The target is a NIPSNAP family protein from Microbacteriaceae.

Target sequence: MITIHLRYQIDPEQLDTFTEYGRRWIRLVNRLGGDHHGYFLPAEGDNDEAFALFSFPSLAAYEQYRRAAETDQECIDAYELVRGTGCIVRFERRFQTPLFGDAAVMGEPA

Starting binder sequence: RSMAEVVLKAVEQQAALFPSPEQRERLLAEVRREVAEAKGNPRELRFVFFRASVRMAMLDPNAGEIDLQTKDPDVRDLAIMMAQ

Backbone model:
Amino acid sequence: MITIHLRYQIDPEQLDTFTEYGRRWIRLVNRLGGDHHGYFLPAEGDNDEAFALFSFPSLAAYEQYRRAAETDQECIDAYELVRGTGCIVRFERRFQTPLFGDAAVMGEPA
Amino acid sequence: RSMAEVVLKAVEQQAALFPSPEQRERLLAEVRREVAEAKGNPRELRFVFFRASVRMAMLDPNAGEIDLQTKDPDVRDLAIMMAQ
Repeated sequence: MITIHLRYQIDPEQLDTFTEYGRRWIRLVNRLGGDHHGYFLPAEGDNDEAFALFSFPSLAAYEQYRRAAETDQECIDAYELVRGTGCIVRFERRFQTPLFGDAAVMGEPA
Repeated sequence: RSMAEVVLKAVEQQAALFPSPEQRERLLAEVRREVAEAKGNPRELRFVFFRASVRMAMLDPNAGEIDLQTKDPDVRDLAIMMAQ
């Protein structure tokens, strides 16, 4: 299991656009075989920084998701949402081994 | 302008932040070989950039930042596709 950690610097005047981008990619990553843990938007402190975390079973699975995304119309639409807008100023990607809590600890359903 | 040239330029721009000149040169040589092997196929060329970006982030995660404020719109469009 590998977690992809994305750190974004964004244009704070375009936070609504970035929020829609994140909303789409949570669903798209999950549809294409990943496990998305969420986007983390500015709240206190710096207003131009955001994070996303999602996992795949392996780096090979992450590569397959990337190949699938290139021809998927919803993924293309999500790229077009931000292309040319300046919404995302820069980003970096890191790979980490996840350490998750147990599902029972995180609010087991009744 | 060819996709191969765009990919090489994009890799060179990201690799400029890479602190090890020897590892940088080794990476660029591998990328040039992969670009040639792609034989102009745009999908394979975009994947060459994706793989290079992943390798740089794994070798030095603190140097692996991708700047979307480049003056080159072709490099910018390629780089934005890597933000997932």

All structures and binding effects here are model predictions, so experiments might show something different.

## Trial 1: R43E

Q: Binder R43, in helix 3, forms a salt bridge with target E70 and a hydrogen bond to the backbone of target R67, close to that residue's positive charge. Relative to the starting design, is R43E predicted to bind tighter or looser?

A: Neither; predicted affinity is about the same, and the start remains the running best. E43 only grazes target T71. Relief of charge repulsion may offset the lost bonds.

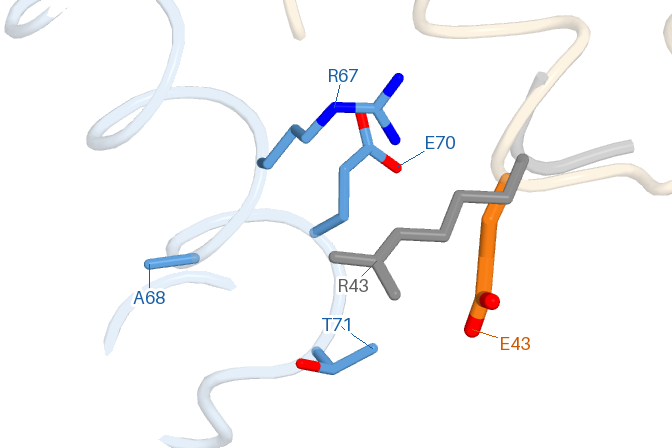
R43E near target R67, E70 and T71, with the old side chain gray, the new one orange and target residues blue. Here and below, any dashes link polar atoms that lie close in one sampled model; the description keeps to bonds found in a majority of the models.

## Trial 2: R51Q

Q: Binder R51, in helix 3, has no lasting contact with the target. Evaluate R51Q: better binder, worse binder, or equivalent?

A: A better binder, by prediction, so R51Q joins the running best. Q51 hydrogen-bonds to target E63. The shorter, neutral side chain may be better placed to meet that carboxylate, outweighing contacts lost at binder N62 and Q84.

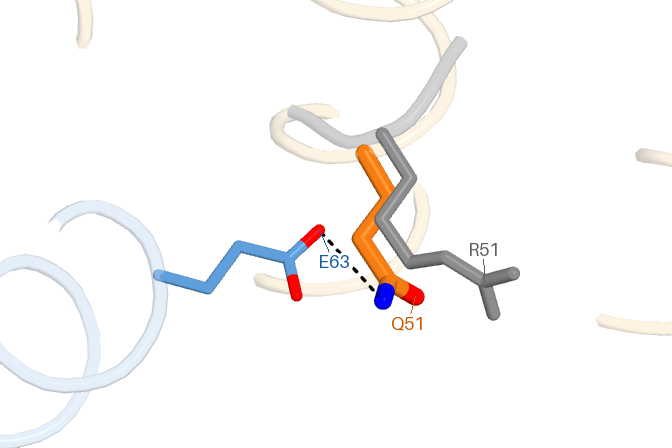
R51Q beside target E63.

## Trial 3: D77S

Q: Binder D77, in helix 4, rests against target R83 in a salt bridge. Would D77S bind more weakly than the running best, or more strongly?

A: More weakly, the prediction says. S77 still hydrogen-bonds to target R83, but a neutral hydroxyl probably cannot replace the attraction between opposite charges.

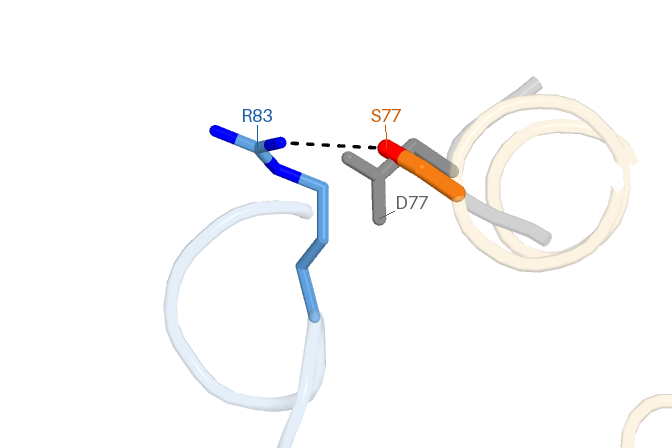
D77S beside target R83.

## Trial 4: G64A+E65Y

Q: In the binder loop after helix 3, G64 pairs backbone to backbone with target R93, and E65 forms a salt bridge with target R90. Which tag fits G64A+E65Y: better, worse or tie?

A: Worse, as modelled. A64 keeps the backbone bond and touches target R94, while Y65 hydrogen-bonds to target R90 and lies against R90 and E92. These added contacts do not explain the decline. Lost glycine flexibility or the bulky ring could be responsible.

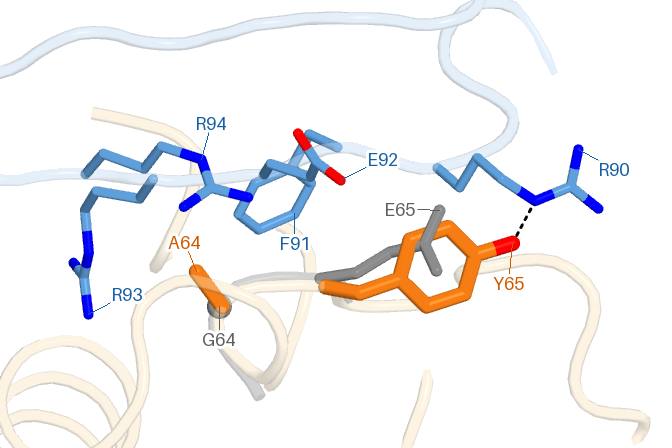
G64A+E65Y along target R90 to R94.

## Trial 5: A79F

Q: Binder A79, in helix 4, just brushes target F91. Relative to the running best, is A79F a tighter or a looser binder?

A: Looser, by prediction. F79 makes no more contact with target F91 than alanine does, and binder F47 and Q51 lose touch with target E63. The large ring may disturb how the binder's helices sit.

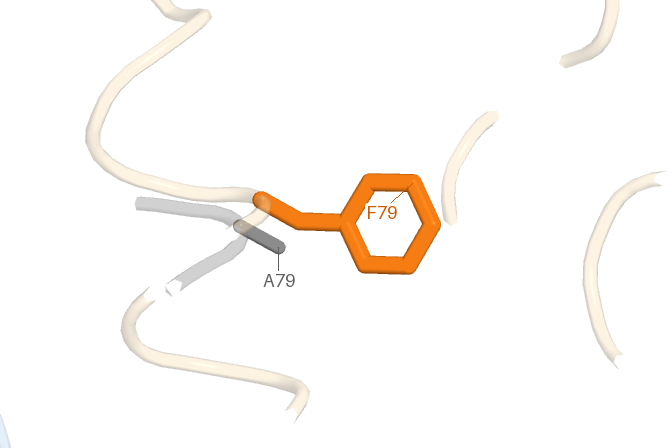
A79F, with no target residue close enough to draw.

## Trial 6: V54A+P61S

Q: Binder V54, in helix 3, leans on target F95, and loop residue P61 skims target E92 and R94. Evaluate V54A+P61S: better binder, worse binder, or equivalent?

A: A far worse binder, as computed. A54 still reaches target F95 and S61 meets target R94, but helix 3 loses packing against target E63 and E70. Less hydrophobic bulk or a floppier loop could explain the drop; the trial cannot separate them.

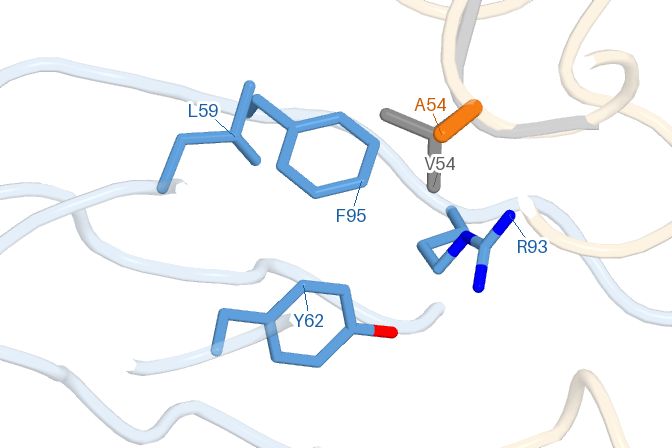
V54A among target L59, Y62, R93 and F95.

## Trial 7: F47R

Q: Binder F47, in helix 3, lies across target E63 and R67. Would F47R bind more weakly than the running best, or more strongly?

A: Much more weakly, in the prediction. R47 loses target E63 and puts a positive charge against target R67, whose salt bridge with binder E44 disappears. Although this target patch is charged, the carbon stems of its side chains seem to favor an aromatic partner.

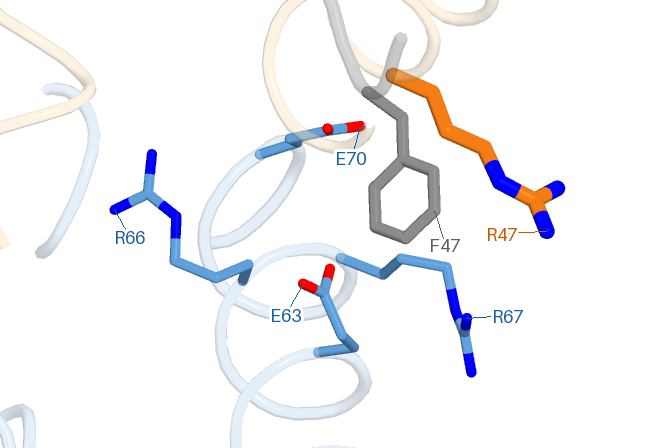
F47R facing target E63, R66, R67 and E70.

## Trial 8: A57H+L68V

Q: Binder A57, in helix 3, lightly contacts target R93 and F95. Loop residue L68 nestles against target I88, V89 and F91 and shares a backbone hydrogen bond with V89. Which tag fits A57H+L68V: better, worse or tie?

A: Worse, by prediction. H57 leans on and hydrogen-bonds to target R93, and V68 keeps leucine's partners, so the contacts offer no clear cause. Valine may fill the space less well, or histidine may crowd its neighbors.

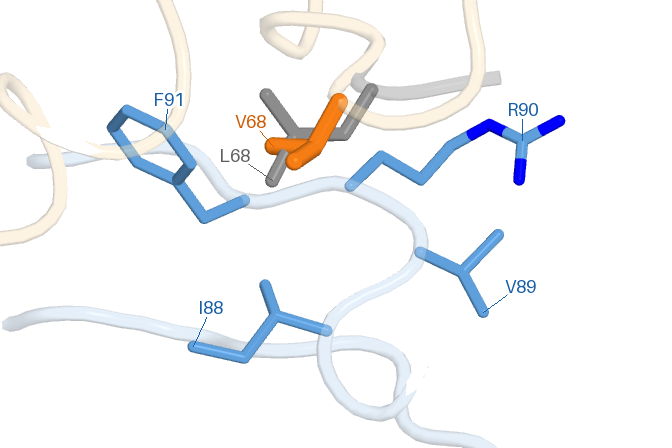
L68V against target I88, V89, R90 and F91.

## Trial 9: R46Q+L68D

Q: Binder R46, in helix 3, forms a salt bridge with target E70, while L68 covers target I88, V89 and F91. Relative to the running best, is R46Q+L68D tighter or looser?

A: Far looser, as modelled. Q46 hardly reaches target E70. D68 loses both the hydrophobic packing and the backbone bond, merely grazing target V89 and R90. A carboxylate probably suits this greasy patch poorly, though the lost salt bridge may share the blame.

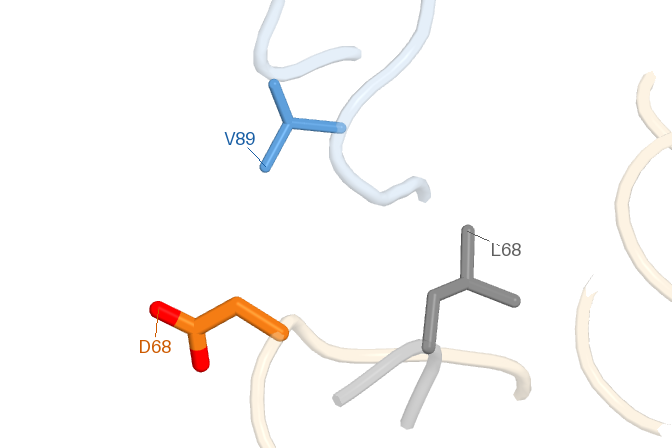
L68D near target V89, with the old binder laid onto the new pose.

## Trial 10: F47S+M82L

Q: Binder F47 covers target E63 and R67. In helix 4, M82 touches target R66 and hydrogen-bonds through its backbone to target R93. Evaluate F47S+M82L: better binder, worse binder, or equivalent?

A: A far worse binder, by prediction. S47 trades the ring's packing for a hydrogen bond to target R67, and L82 sits against target F91 and R93. Loss of the ring is a plausible cause, given F47R, but M82L may contribute.

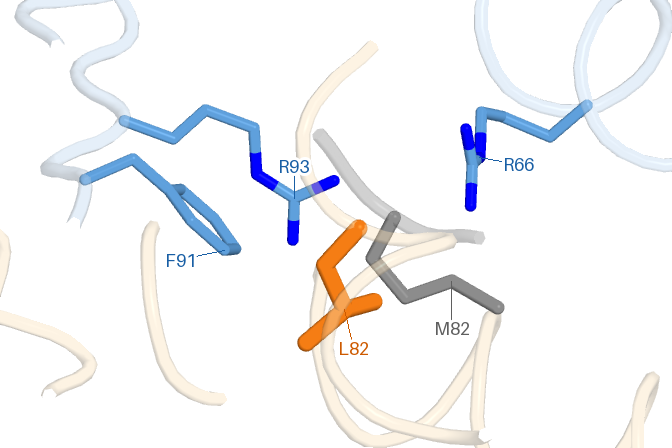
M82L among target R66, F91 and R93.

## Trial 11: Q51H+Q84L

Q: Binder Q51 hydrogen-bonds to target E63. The binder's terminal Q84 touches target W25 and hydrogen-bonds to target Y21 and, through its backbone, Y62. Would Q51H+Q84L bind more weakly or more strongly?

A: Much more weakly, as computed. H51 keeps the bond to target E63. L84 contacts target Y21, W25 and R66 but loses the hydrogen bond to Y21. This aromatic site may need a polar partner, although the histidine's effect cannot be separated out.

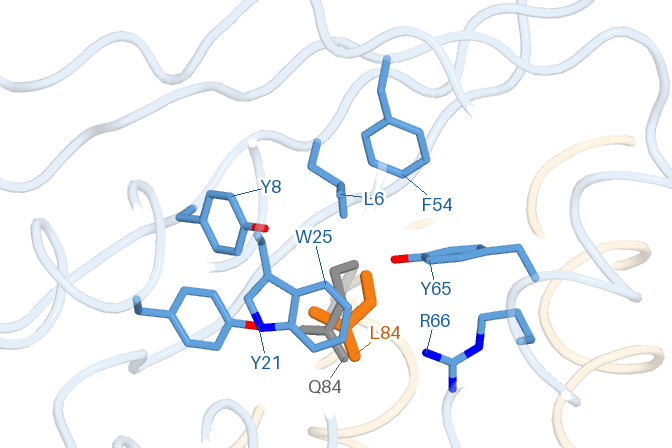
Q84L surrounded by target residues including Y8, Y21, W25 and R66.

## Trial 12: R46D

Q: Binder R46 lies against target E70, their opposite charges paired. Which tag fits R46D: better, worse or tie?

A: Worse, by prediction. D46 finds a salt bridge with target R66 but brings its negative charge close to target E70. The new pairing apparently fails to make up for turning an attraction into a repulsion.

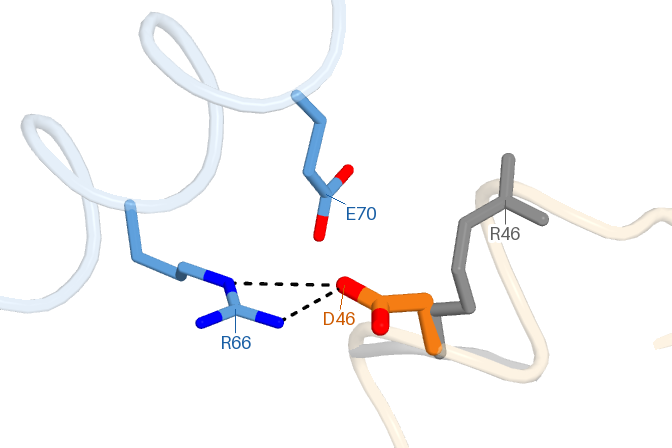
R46D near target R66 and E70.

## Trial 13: F50A

Q: Binder F50, in helix 3, presses against target Y62, E63 and R66. Relative to the running best, is F50A tighter or looser?

A: Far looser, the prediction says. A50 makes no sustained contact with the target, and binder F47 and S53 lose their contacts with target E63 and R93, respectively. The ring likely anchors helix 3 by filling space that a methyl group leaves empty.

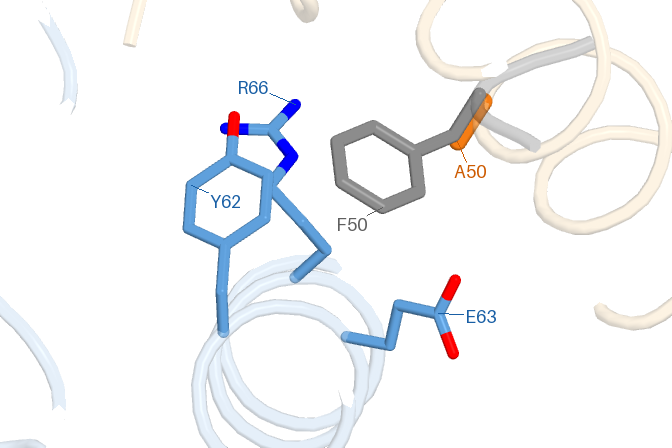
F50A facing target Y62, E63 and R66.

## Trial 14: E65R+A79G

Q: Binder E65 forms a salt bridge with target R90, and A79 scarcely meets target F91. Evaluate E65R+A79G: better binder, worse binder, or equivalent?

A: A better binder, as modelled, and both mutations join R51Q in the running best. R65 touches target R90 without a salt bridge, and G79 still only skims target F91, so the contacts do not explain the gain. A preference for a small residue at binder position 79 would fit A79F, but neither mutation is tested alone.

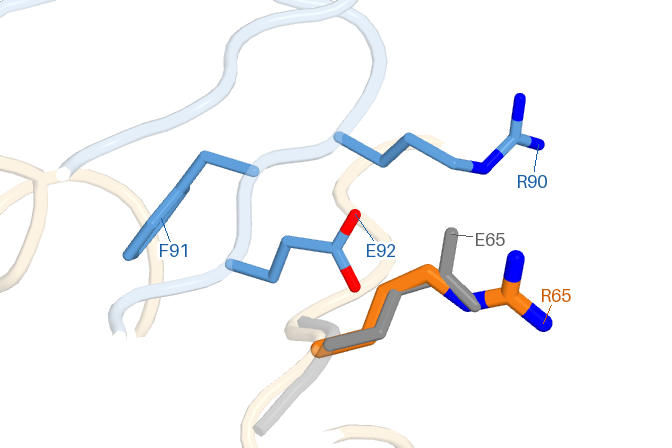
E65R beside target R90, F91 and E92.

## Trial 15: L27I

Q: Binder L27, in helix 2, makes no persistent contact with the target. Would L27I bind more weakly than the running best, or more strongly?

A: More strongly, by prediction, and L27I is carried forward. I27 has no lasting target contact either. Elsewhere, binder M82 and Q84 gain packing against target F91 and Y21, respectively, while some other contacts fade. The effect is presumably indirect, perhaps through the binder's internal packing.

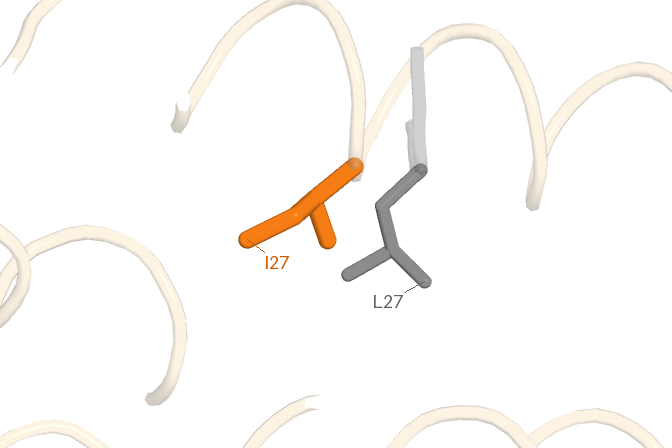
L27I, with no target residue near enough to show.

## Trial 16: F50H+D77E

Q: Binder F50 sits against target Y62, E63 and R66, while D77 lies along target R83 in a salt bridge. Which tag fits F50H+D77E: better, worse or tie?

A: Worse, by a large predicted margin. H50 only grazes target R66, and E77 keeps the salt bridge but loses the packing. Together with F50A, this suggests that binder position 50 needs a large nonpolar ring, though D77E may add to the loss.

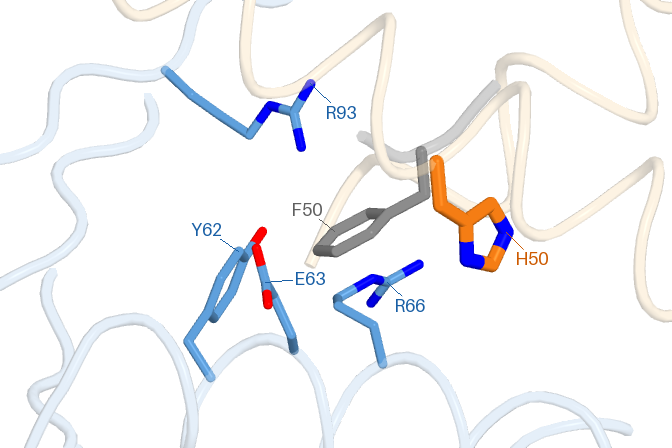
F50H among target Y62, E63, R66 and R93.

## Trial 17: M58L

Q: Binder M58, in helix 3, contacts target L59 and F95. Relative to the running best, is M58L tighter or looser?

A: Neither; predicted affinity roughly matches, and M58 stays. L58 keeps target F95 but loses target L59. Either hydrophobic side chain appears adequate here.

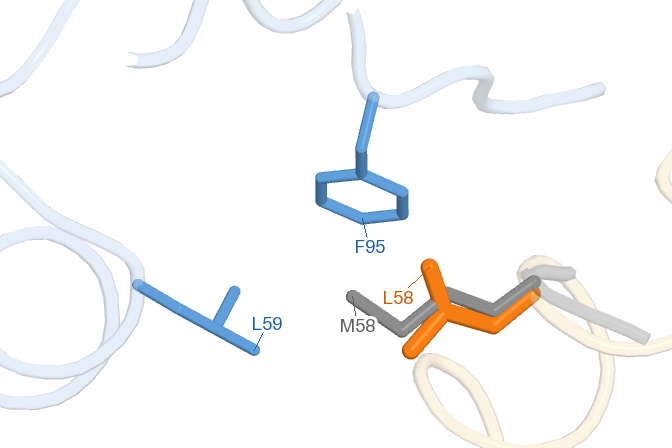
M58L beside target L59 and F95.

## Trial 18: D67Q

Q: Binder loop residue D67 forms a salt bridge with target R90. Evaluate D67Q: better binder, worse binder, or equivalent?

A: A far worse binder, as computed. Q67 only brushes target V89 and R90, and binder Q69 loses its hydrogen bond to R90. With arginine now at binder position 65, the negative charge of D67 may be especially valuable.

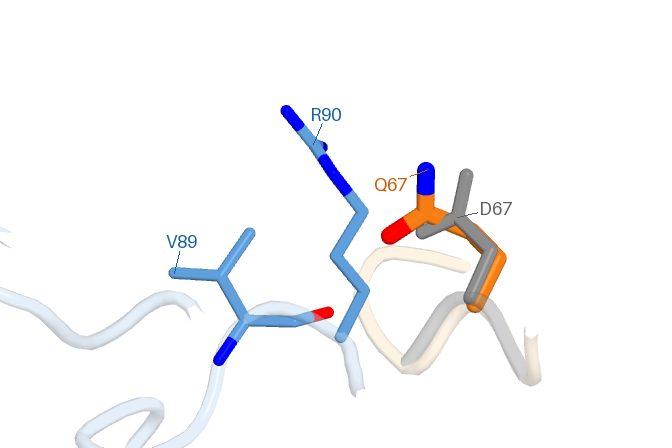
D67Q near target V89 and R90.

## The overall best

The best design carries L27I+R51Q+E65R+A79G and is predicted to bind far better than the start, with a confidently modelled interface.

Final binder sequence: RSMAEVVLKAVEQQAALFPSPEQRERILAEVRREVAEAKGNPRELRFVFFQASVRMAMLDPNAGRIDLQTKDPDVRDLGIMMAQ

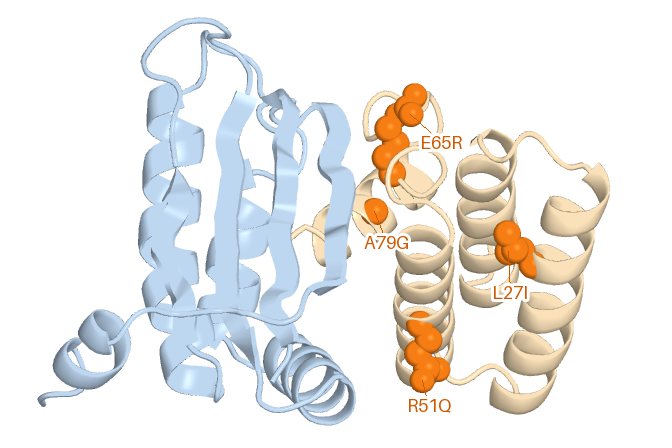
The final complex, with the target pale blue, the binder pale orange and side chains that differ from the start as orange spheres.

## What this target wants

Along binder helix 3, the predictions favor phenylalanines at 47 and 50, lying against the target helix that carries Y62, E63, R66 and R67. Around them, they favor R46 opposite target E70, Q51 opposite target E63, and hydrophobic side chains at 54 and 58 against target F95. R43E and M58L are tolerated.

The binder loop pairs its backbone with the target strand at V89 and F91. Here the predictions favor acidic D67 facing target R90 and, judging from paired mutations, leucine at 68. Farther along, they favor acidic D77 facing target R83 and probably a polar Q84 beside target Y21. They also prefer I27, and R65 together with G79, for reasons the contacts leave open.

The changes to avoid in the binder, by these predictions, are small or polar replacements for either phenylalanine, loss of the negative charge at 67 or 77, charge reversal at 46, a bulky ring at 79 and, most likely, a negative charge at 68.